Scientist: The target is a thioesterase family protein from Campylobacter sputorum: MSSDIENLENDDQTSELMEKWEVIRGDLKFECIIKSSLCGYIVEIDKNSAKSILNTNMDMKIDNENLIDVSFLFMAANYCAYAAINEKYLVTIGVKISFLAHPKLGDVIDFVATSNFEESKKREVRVVGTIKDIKIFDAVYQILILEDHVLRIKEKLTKKATKNNDKED

The starting design is a 78-residue minibinder: ETLVQRAKRAAEEGEAVVAAAGENSGSPRIKRIKSLIRSVVATLFQAKDLKNEPEEVQAVVVNQLREKTEELEEAIAQ

Predicted complex (target, then binder):
């Protein structure tokens, strides 16, 4: 146990494969500071599609039976959906999810996201999650492409509403 | 050879097998090797992210890495 942990801490060599995944992360236009261990790793990105992988870990388990909380599936699939759009300012406004099976600690989930081709700023992205090619997650995310960060837009609308109320009063 | 070095070597060997597959790239064996490579690489990233975590958490990652690496090595050897 201790020698295996020491080996983990003392090895800082990066493989060519890990470098490829870091390049993909650098190509993402939107910001995400959530650890990749929690939201997964984007392994492929194309026009209107993306693939990711989520390793389940101890931070995701609900109980001593090692059941994984489905909120981590939602979060990882949402991240993959954002990568499939790959625009700077995105916000999820709705989702329809089927949790077809529940993962346990140690399971690895592959996500595939496919965005529609509409020219609308509202996109529908289907995300399918599998464990060893068995579908366990199927969702459609509704995502808006915004001109600015959602919180800056909210501040602008709040200030406009305040001005209008003052003038009317 | 450390577990991390073994895992990196297995992932590189797996990629070589996939690259050499050519017309067989869609076979069940090659698809399984591709999936196992991704799993090993993701676990290597988790190991980097968890270096300062409690020993219990690190042990889970170590066990995952060992199991996935062995599974990949087995698939390569088929």
């Amino acid at each position: 146990m201790s020698s295996d942990i020491e080996n983990l801490e003392n090895d800082d060599q990066t493989s060519e494969l890990m470098e490829k995944w870091e390049v993909i992360r650098g190509d993402l236009k939107f910001e995400c500071i959530i650890k990749s261990s929690l939201c997964g790793y984007i392994v492929e990105i194309d026009k209107n599609s993306a693939k990711s992988i989520l390793n389940t870990n101890m931070d995701m388990k609900i109980d001593n039976e090692n059941l994984i909380d489905v909120s981590f599936l939602f979060m990882a699939a949402n991240y993959c959906a954002y990568a499939a759009i790959n625009e700077k300012y995105l916000v999820t406004i709705g989702v329809k999810i089927s949790f077809l099976a529940h993962p346990k600690l140690g399971d690895v989930i592959d996500f595939v996201a496919t965005s529609n081709f509409e020219e609308s700023k509202k996109r529908e992205v289907r995300v399918v999650g599998t464990i060893k090619d068995i579908k366990i997650f199927d969702a459609v995310y509704q995502i808006l492409i915004l001109e600015d960060h959602v919180l800056r837009i909210k501040e602008k609308l709040t200030k406009k509403a305040t001005k209008n109320n003052d003038k009317e009063d | 050879e450390t577990l991390v070095q073994r895992a990196k070597r297995a992932a590189e060997e797996g990629e070589a097998v996939v690259a050499a597959a050519g017309e067989n790239s869609g076979s069940p064996r090659i698809k399984r090797i591709k999936s196992l490579i991704r799993s090993v690489v993701a676990t290597l990233f988790q190991a980097k992210d968890l270096k300062n975590e409690p020993e219990e958490v690190q042990a889970v990652v170590v066990n995952q890495l060992r199991e996935k690496t062995e599974e990949l090595e087995e698939a390569i050897a088929q």

How does it sit?

Colleague: Its second helix supplies the central contacts. Binder Val41, Ala42 and Phe45 cover a patch formed by target Leu17, Met18, Trp21 and Tyr41, while binder Thr43 and Gln46 hydrogen-bond to target Asn55. The first and third helices reach the target's N-terminal region. All structures and binding effects here are computed estimates, and only experiments could confirm them.

Scientist: Take E15F. The binder's Glu15 lies against target Leu17 and forms a salt bridge with Lys20.

Colleague: That is predicted to be very damaging. The candidate has no reliable pose, so its contacts are unknown. Phenylalanine cannot pair with lysine, and its bulk may fit poorly.

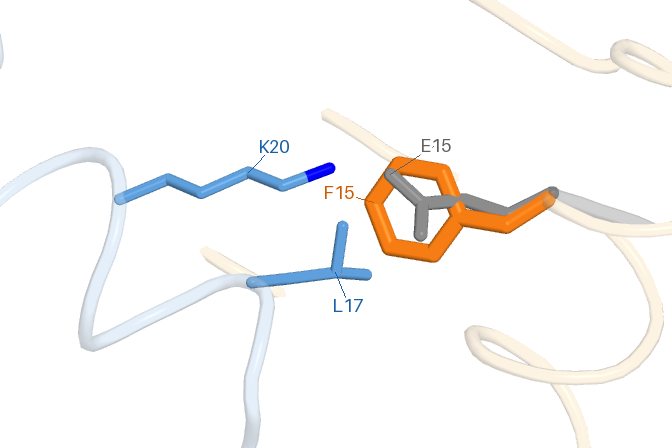
Binder change E15F near target Leu17 and Lys20, overlaid on the earlier pose, with the old side chain gray, the new one orange and target residues blue. Here and below, any dashes link polar atoms that lie close in one sampled model; the discussion ignores those that don't recur across predictions.

Scientist: What about K68E? Lys68, on the third helix, only grazes target Asn55, Gly106 and Val108.

Colleague: It is expected to hurt, and again the placement is uncertain. Such light contacts explain little, though an acid-rich target may disfavor the added negative charge.

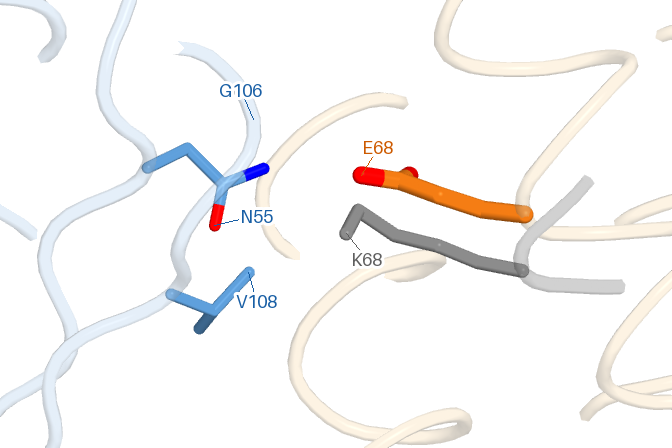
K68E beside target Asn55, Gly106 and Val108.

Scientist: And E56P, where the binder's glutamate has no lasting target contact?

Colleague: It is predicted to be tolerated. Proline makes none either, and this early part of the third helix probably accommodates its rigid backbone. We keep the starting design.

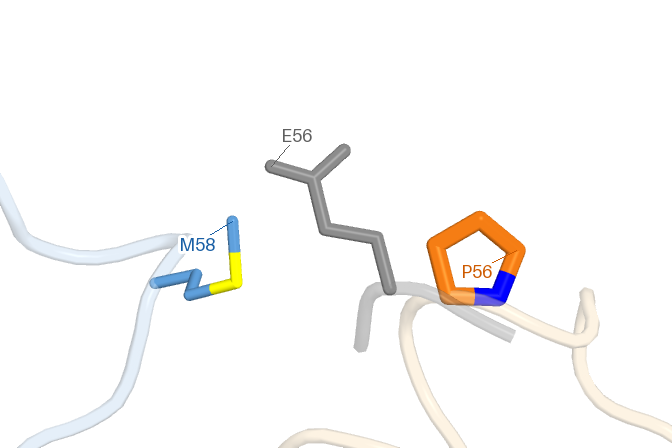
E56P near target Met58.

Scientist: K8E reverses a charge on the first helix. Lys8 pairs with target Asp11, hydrogen-bonds to the Gln13 backbone and rests on Ser15.

Colleague: This is expected to help greatly, making it the best design so far. Glu8 hydrogen-bonds to target Ser15. Binder Ala11 now meets target Leu17, and binder Gln46 gains contact with target Ser37 and a backbone hydrogen bond to Tyr41, although some other packing is lost. Giving up the salt bridge may let the binder settle into a better position.

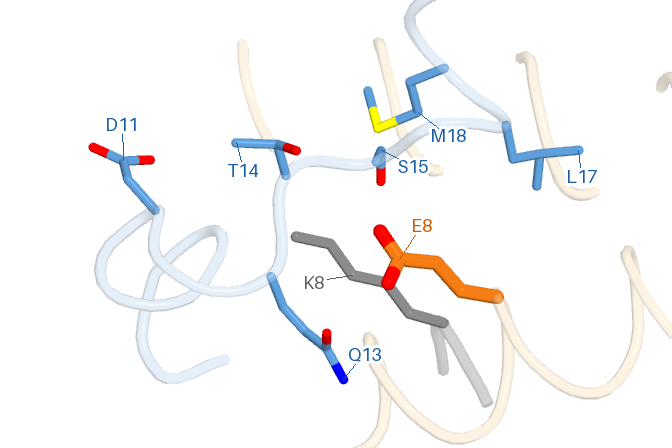
K8E among target Asp11, Gln13, Thr14, Ser15, Leu17 and Met18.

Scientist: With Glu8 in place, consider Q46K and V62F. Gln46 touches target Ser37 and hydrogen-bonds to Tyr41 and the Asn55 backbone; Val62 touches target Ile5.

Colleague: Together they are predicted to be severely damaging, and no dependable pose emerges. Lysine cannot accept hydrogen bonds as an amide does, and phenylalanine may crowd target Ile5. Either could be responsible.

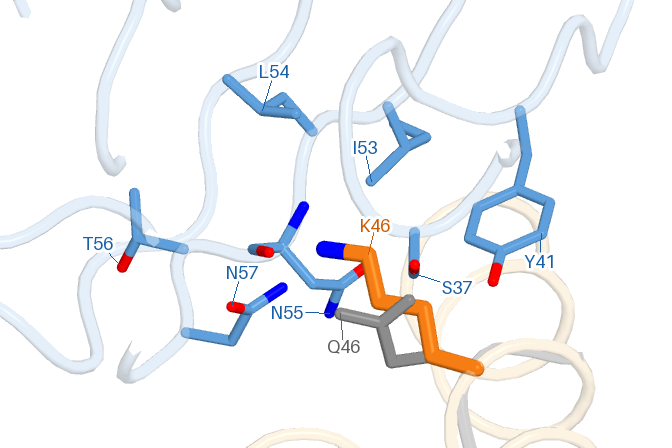
Q46K overlaid on the earlier pose, near target Ser37, Tyr41 and Asn55.

Scientist: How about K48L with V62M? Lys48 brushes target Met18, and Val62 still sits against Ile5.

Colleague: The pair is expected to hurt. Leu48 reaches target Glu9, and Met62 spreads over Met1, Asp4 and Ile5. Binder Glu8 switches its hydrogen bond from target Ser15 to Thr14. Placing greasy side chains beside acids may be a poor trade, despite the extra packing.

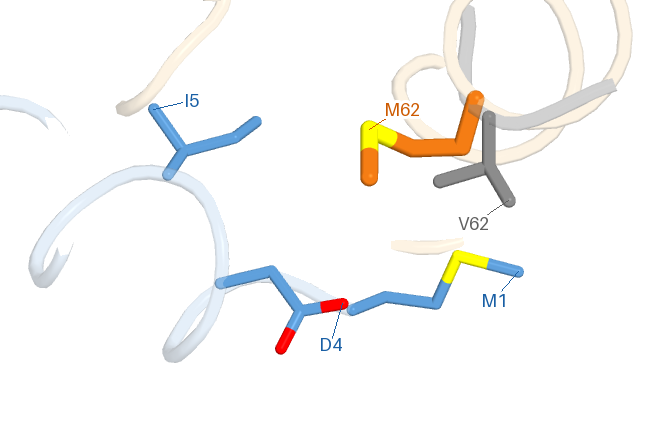
V62M with target Met1, Asp4 and Ile5.

Scientist: E15M and Q46L replace the binder's salt-bridge partner for target Lys20 and its amide at Tyr41 and Asn55.

Colleague: That candidate is predicted to be damaging. Met15 touches target Leu17, and Leu46 keeps the packing and the backbone bond to Tyr41. However, the salt bridge and the amide's hydrogen bonds disappear, and hydrophobic contact apparently fails to replace them.

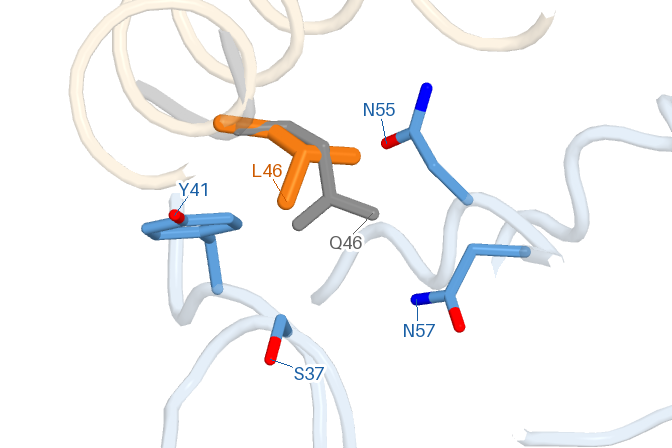
Q46L near target Ser37, Tyr41, Asn55 and Asn57.

Scientist: What does A11I do, enlarging the alanine against target Leu17?

Colleague: It is predicted to be tolerated. Ile11 keeps that contact, and binder Ile37 meets target Trp21. There seems to be room but no reward for filling it, so Ala11 stays.

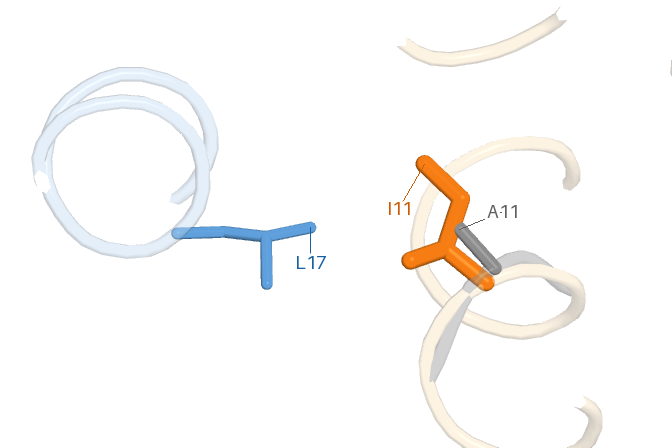
A11I against target Leu17.

Scientist: And E71F? Glu71, on the third helix, only skims target Lys132.

Colleague: Expect it to hurt badly, according to the prediction. Phe71 finds no stable partner, and the binder loses its Glu8 bond to target Ser15, along with packing at target Leu17 and Ser37. Even a loose charge attraction may matter, though it hardly explains so large an effect.

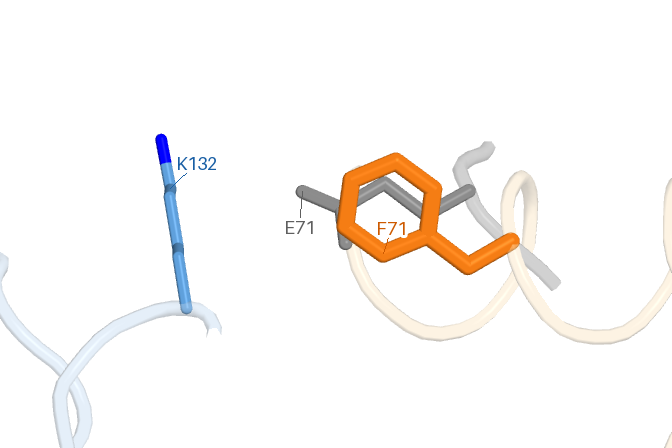
E71F near target Lys132.

Scientist: Consider E8R with R38K. Glu8 bonds to target Ser15. Arg38 lies across target Trp21, Val43 and the like-charged Lys51, and pairs with Glu44.

Colleague: The combination is predicted to be damaging. Arg8 contacts target Leu17 and bonds to the Gln13 backbone, as the original lysine did. Lys38 keeps target Val43 and Glu44 but leaves Trp21 and Lys51. A positive residue at position 8 may again seat the binder less well, though the shorter Lys38 could contribute.

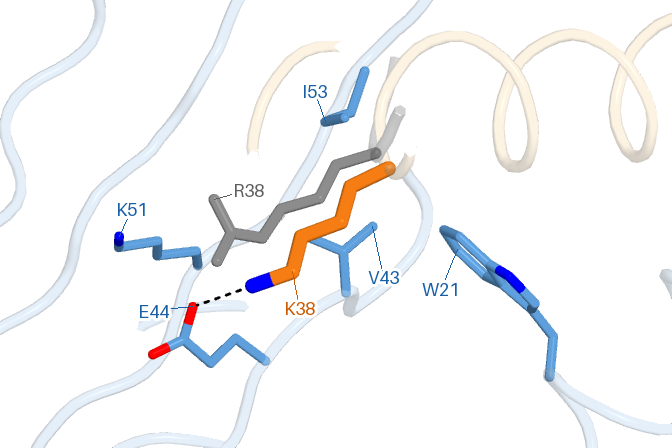
R38K with target Trp21, Val43, Glu44, Lys51 and Ile53.

Scientist: What of L3M? The binder's Leu3 has only a glancing contact with target Asp4.

Colleague: It is expected to hurt. Met3 lies more fully against that aspartate, while binder Ala11 leaves target Leu17. Methionine offers an acid little, and may nudge the first helix out of place.

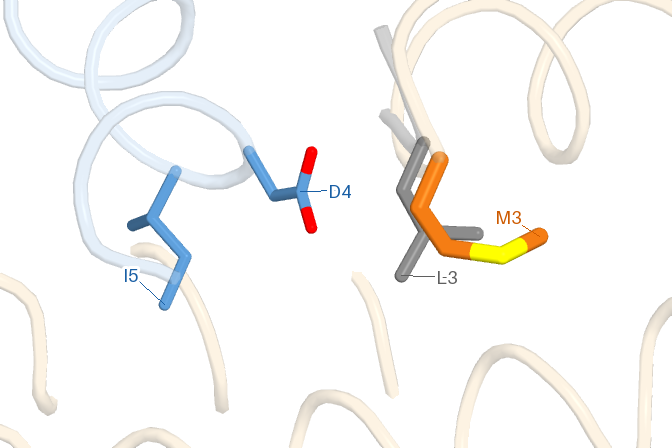
L3M beside target Asp4 and Ile5.

Scientist: F45L comes with V61L. Phe45 covers target Met18, Trp21, Glu22 and Tyr41, whereas Val61 has no regular partner.

Colleague: They are predicted to be damaging together. Leu45 loses target Trp21 but keeps the rest, and Leu61 stays clear of the target. Contacts with target Ser15, Leu17 and Ser37 also go. The binder may sit less snugly, but neither change can be singled out.

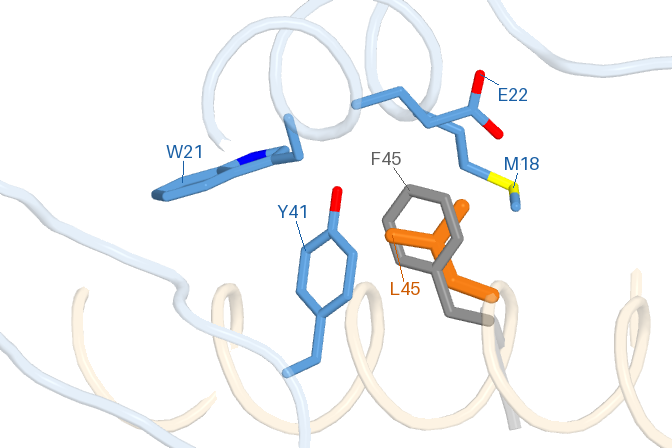
F45L among target Met18, Trp21, Glu22 and Tyr41.

Scientist: And Q5E, at a binder position with no persistent target contact?

Colleague: This one is predicted to be tolerated. Glu5 also stays free, probably keeping its charge in solvent. It isn't carried forward.

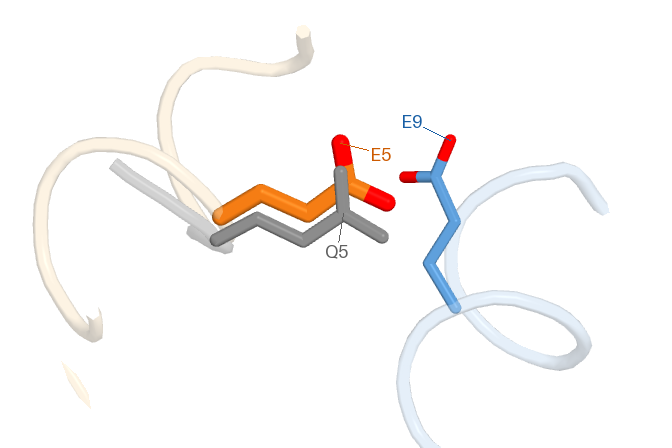
Q5E near target Glu9.

Scientist: Now take R38K with L44M. Arg38 spans target Trp21, Val43, Glu44 and Lys51, and Leu44 rests on Met18.

Colleague: These are expected to hurt substantially. Lys38 retains all but target Lys51, and Met44 still meets Met18. Binder Ala11 loses target Leu17, and binder Gln46 loses a hydrogen bond to Tyr41. Those modest differences don't fully account for the drop. Both candidates with Lys38 fare worse, but each carries another change.

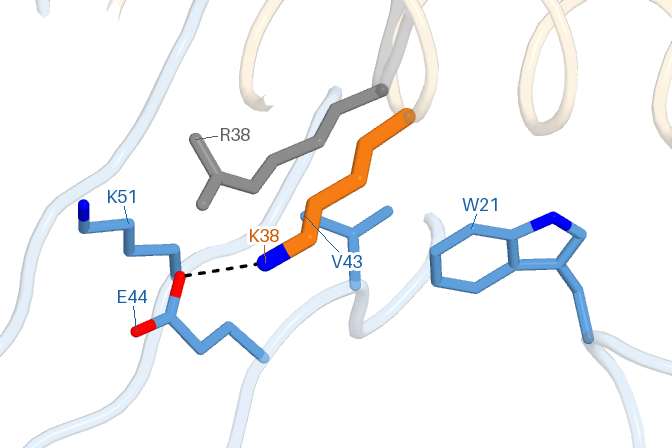
R38K beside target Trp21, Val43, Glu44 and Lys51.

Scientist: What happens with Q5K and D49L? Gln5 is free, and Asp49 hydrogen-bonds to target Tyr41.

Colleague: The result is predicted to be damaging. Neither new side chain holds a target contact, and the binder shifts, forming hydrogen bonds to target Gln13 and Thr14 instead of Ser15. Losing the aspartate's hold on the tyrosine is a plausible cause, though Lys5 may play a part.

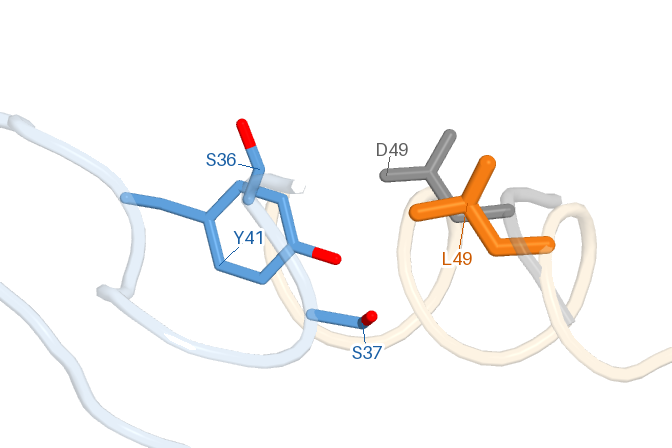
D49L near target Ser36, Ser37 and Tyr41.

Scientist: Suppose F45L is paired with Q46N. Phe45 covers the patch around target Met18 and Trp21, and Gln46 engages Ser37, Tyr41 and Asn55.

Colleague: That is predicted to be advantageous, and it becomes the best design so far. Leu45 touches target Met18, Trp21 and Tyr41. Asn46 hydrogen-bonds to target Tyr41 and lies against Asn55. Some contacts go, including binder Glu8's bond to target Ser15 and binder Arg38's contact with Trp21. Two smaller side chains may fit well together while preserving a hydrophobe and an amide. Since Leu45 also appears in a poorer candidate, the credit belongs to the pair.

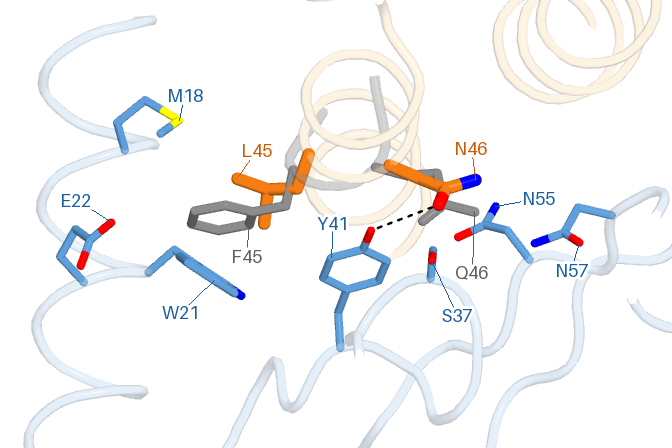
Q46N and F45L with target Met18, Trp21, Glu22, Ser37, Tyr41, Asn55 and Asn57.

Scientist: On that design, what about L50Y? Leu50 lightly touches target Ser37 and Asn57.

Colleague: It is predicted to be highly damaging. Tyr50 presses against both, while binder Ser35 loses its hydrogen bond to target Asp110. The larger ring may lever the second helix away.

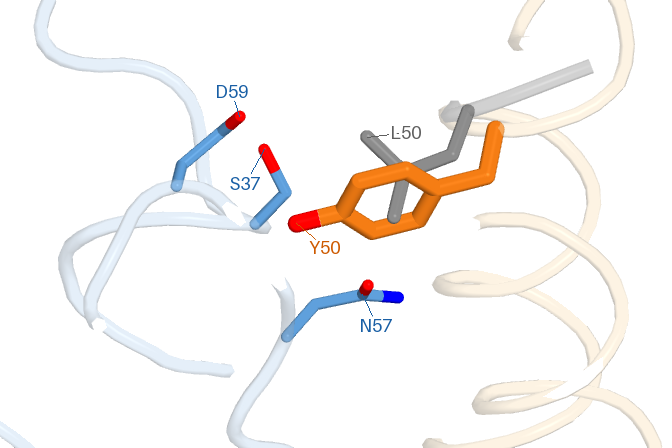
L50Y near target Ser37, Asn57 and Asp59.

Scientist: And E12N? The binder's Glu12 just grazes target Gln13.

Colleague: It is predicted to be tolerated. Asn12 brushes target Leu17, and a little packing appears at Asp4 and Ile5. This edge position seems not to need its charge, and Glu12 stays.

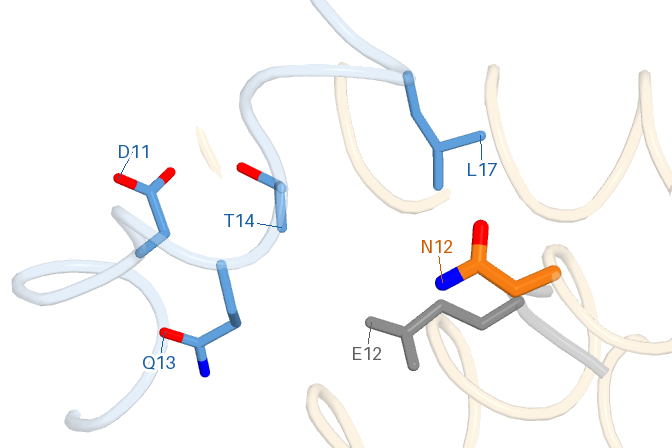
E12N near target Asp11, Gln13, Thr14 and Leu17.

Scientist: Which design comes out best overall?

Colleague: The one carrying K8E, F45L and Q46N. Its interface is modelled with confidence, and it is predicted to bind far better than the start: ETLVQRAERAAEEGEAVVAAAGENSGSPRIKRIKSLIRSVVATLLNAKDLKNEPEEVQAVVVNQLREKTEELEEAIAQ

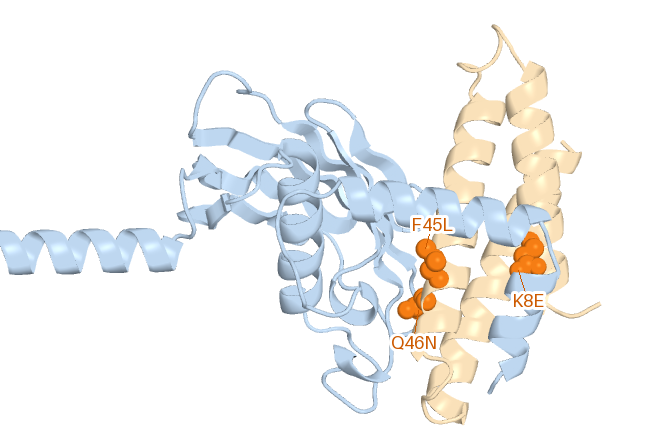
The final complex, with the target pale blue, the binder pale orange and the side chains that differ from the start as orange spheres.

Scientist: So what does this target want from a binder?

Colleague: The predictions favor a central helix with hydrophobic side chains at binder positions 41, 42 and 45, covering target Leu17, Met18, Trp21, Tyr41 and Ile53. Beside them they favor hydrogen-bonding groups: binder Asn46 and Asp49 for target Tyr41, Thr43 for target Asn55, and Ser35 for target Asp110. Leucine at 45 is favored in company with asparagine at 46.

Around that core, binder Arg38 pairs with target Glu44, Arg32 with Asp133, and Glu67 with Lys132, though those last two binder positions are untested. The clearest single predicted gain is glutamate at binder position 8, which ends up bonded to target Thr14. The predictions also favor keeping binder Glu15, Lys68 and Glu71. They disfavor aromatic rings at binder positions 15, 50 and 71, and candidates that exchange the polar groups at 46 or 49 for leucine. Extra packing alone is not a dependable route to better predicted binding.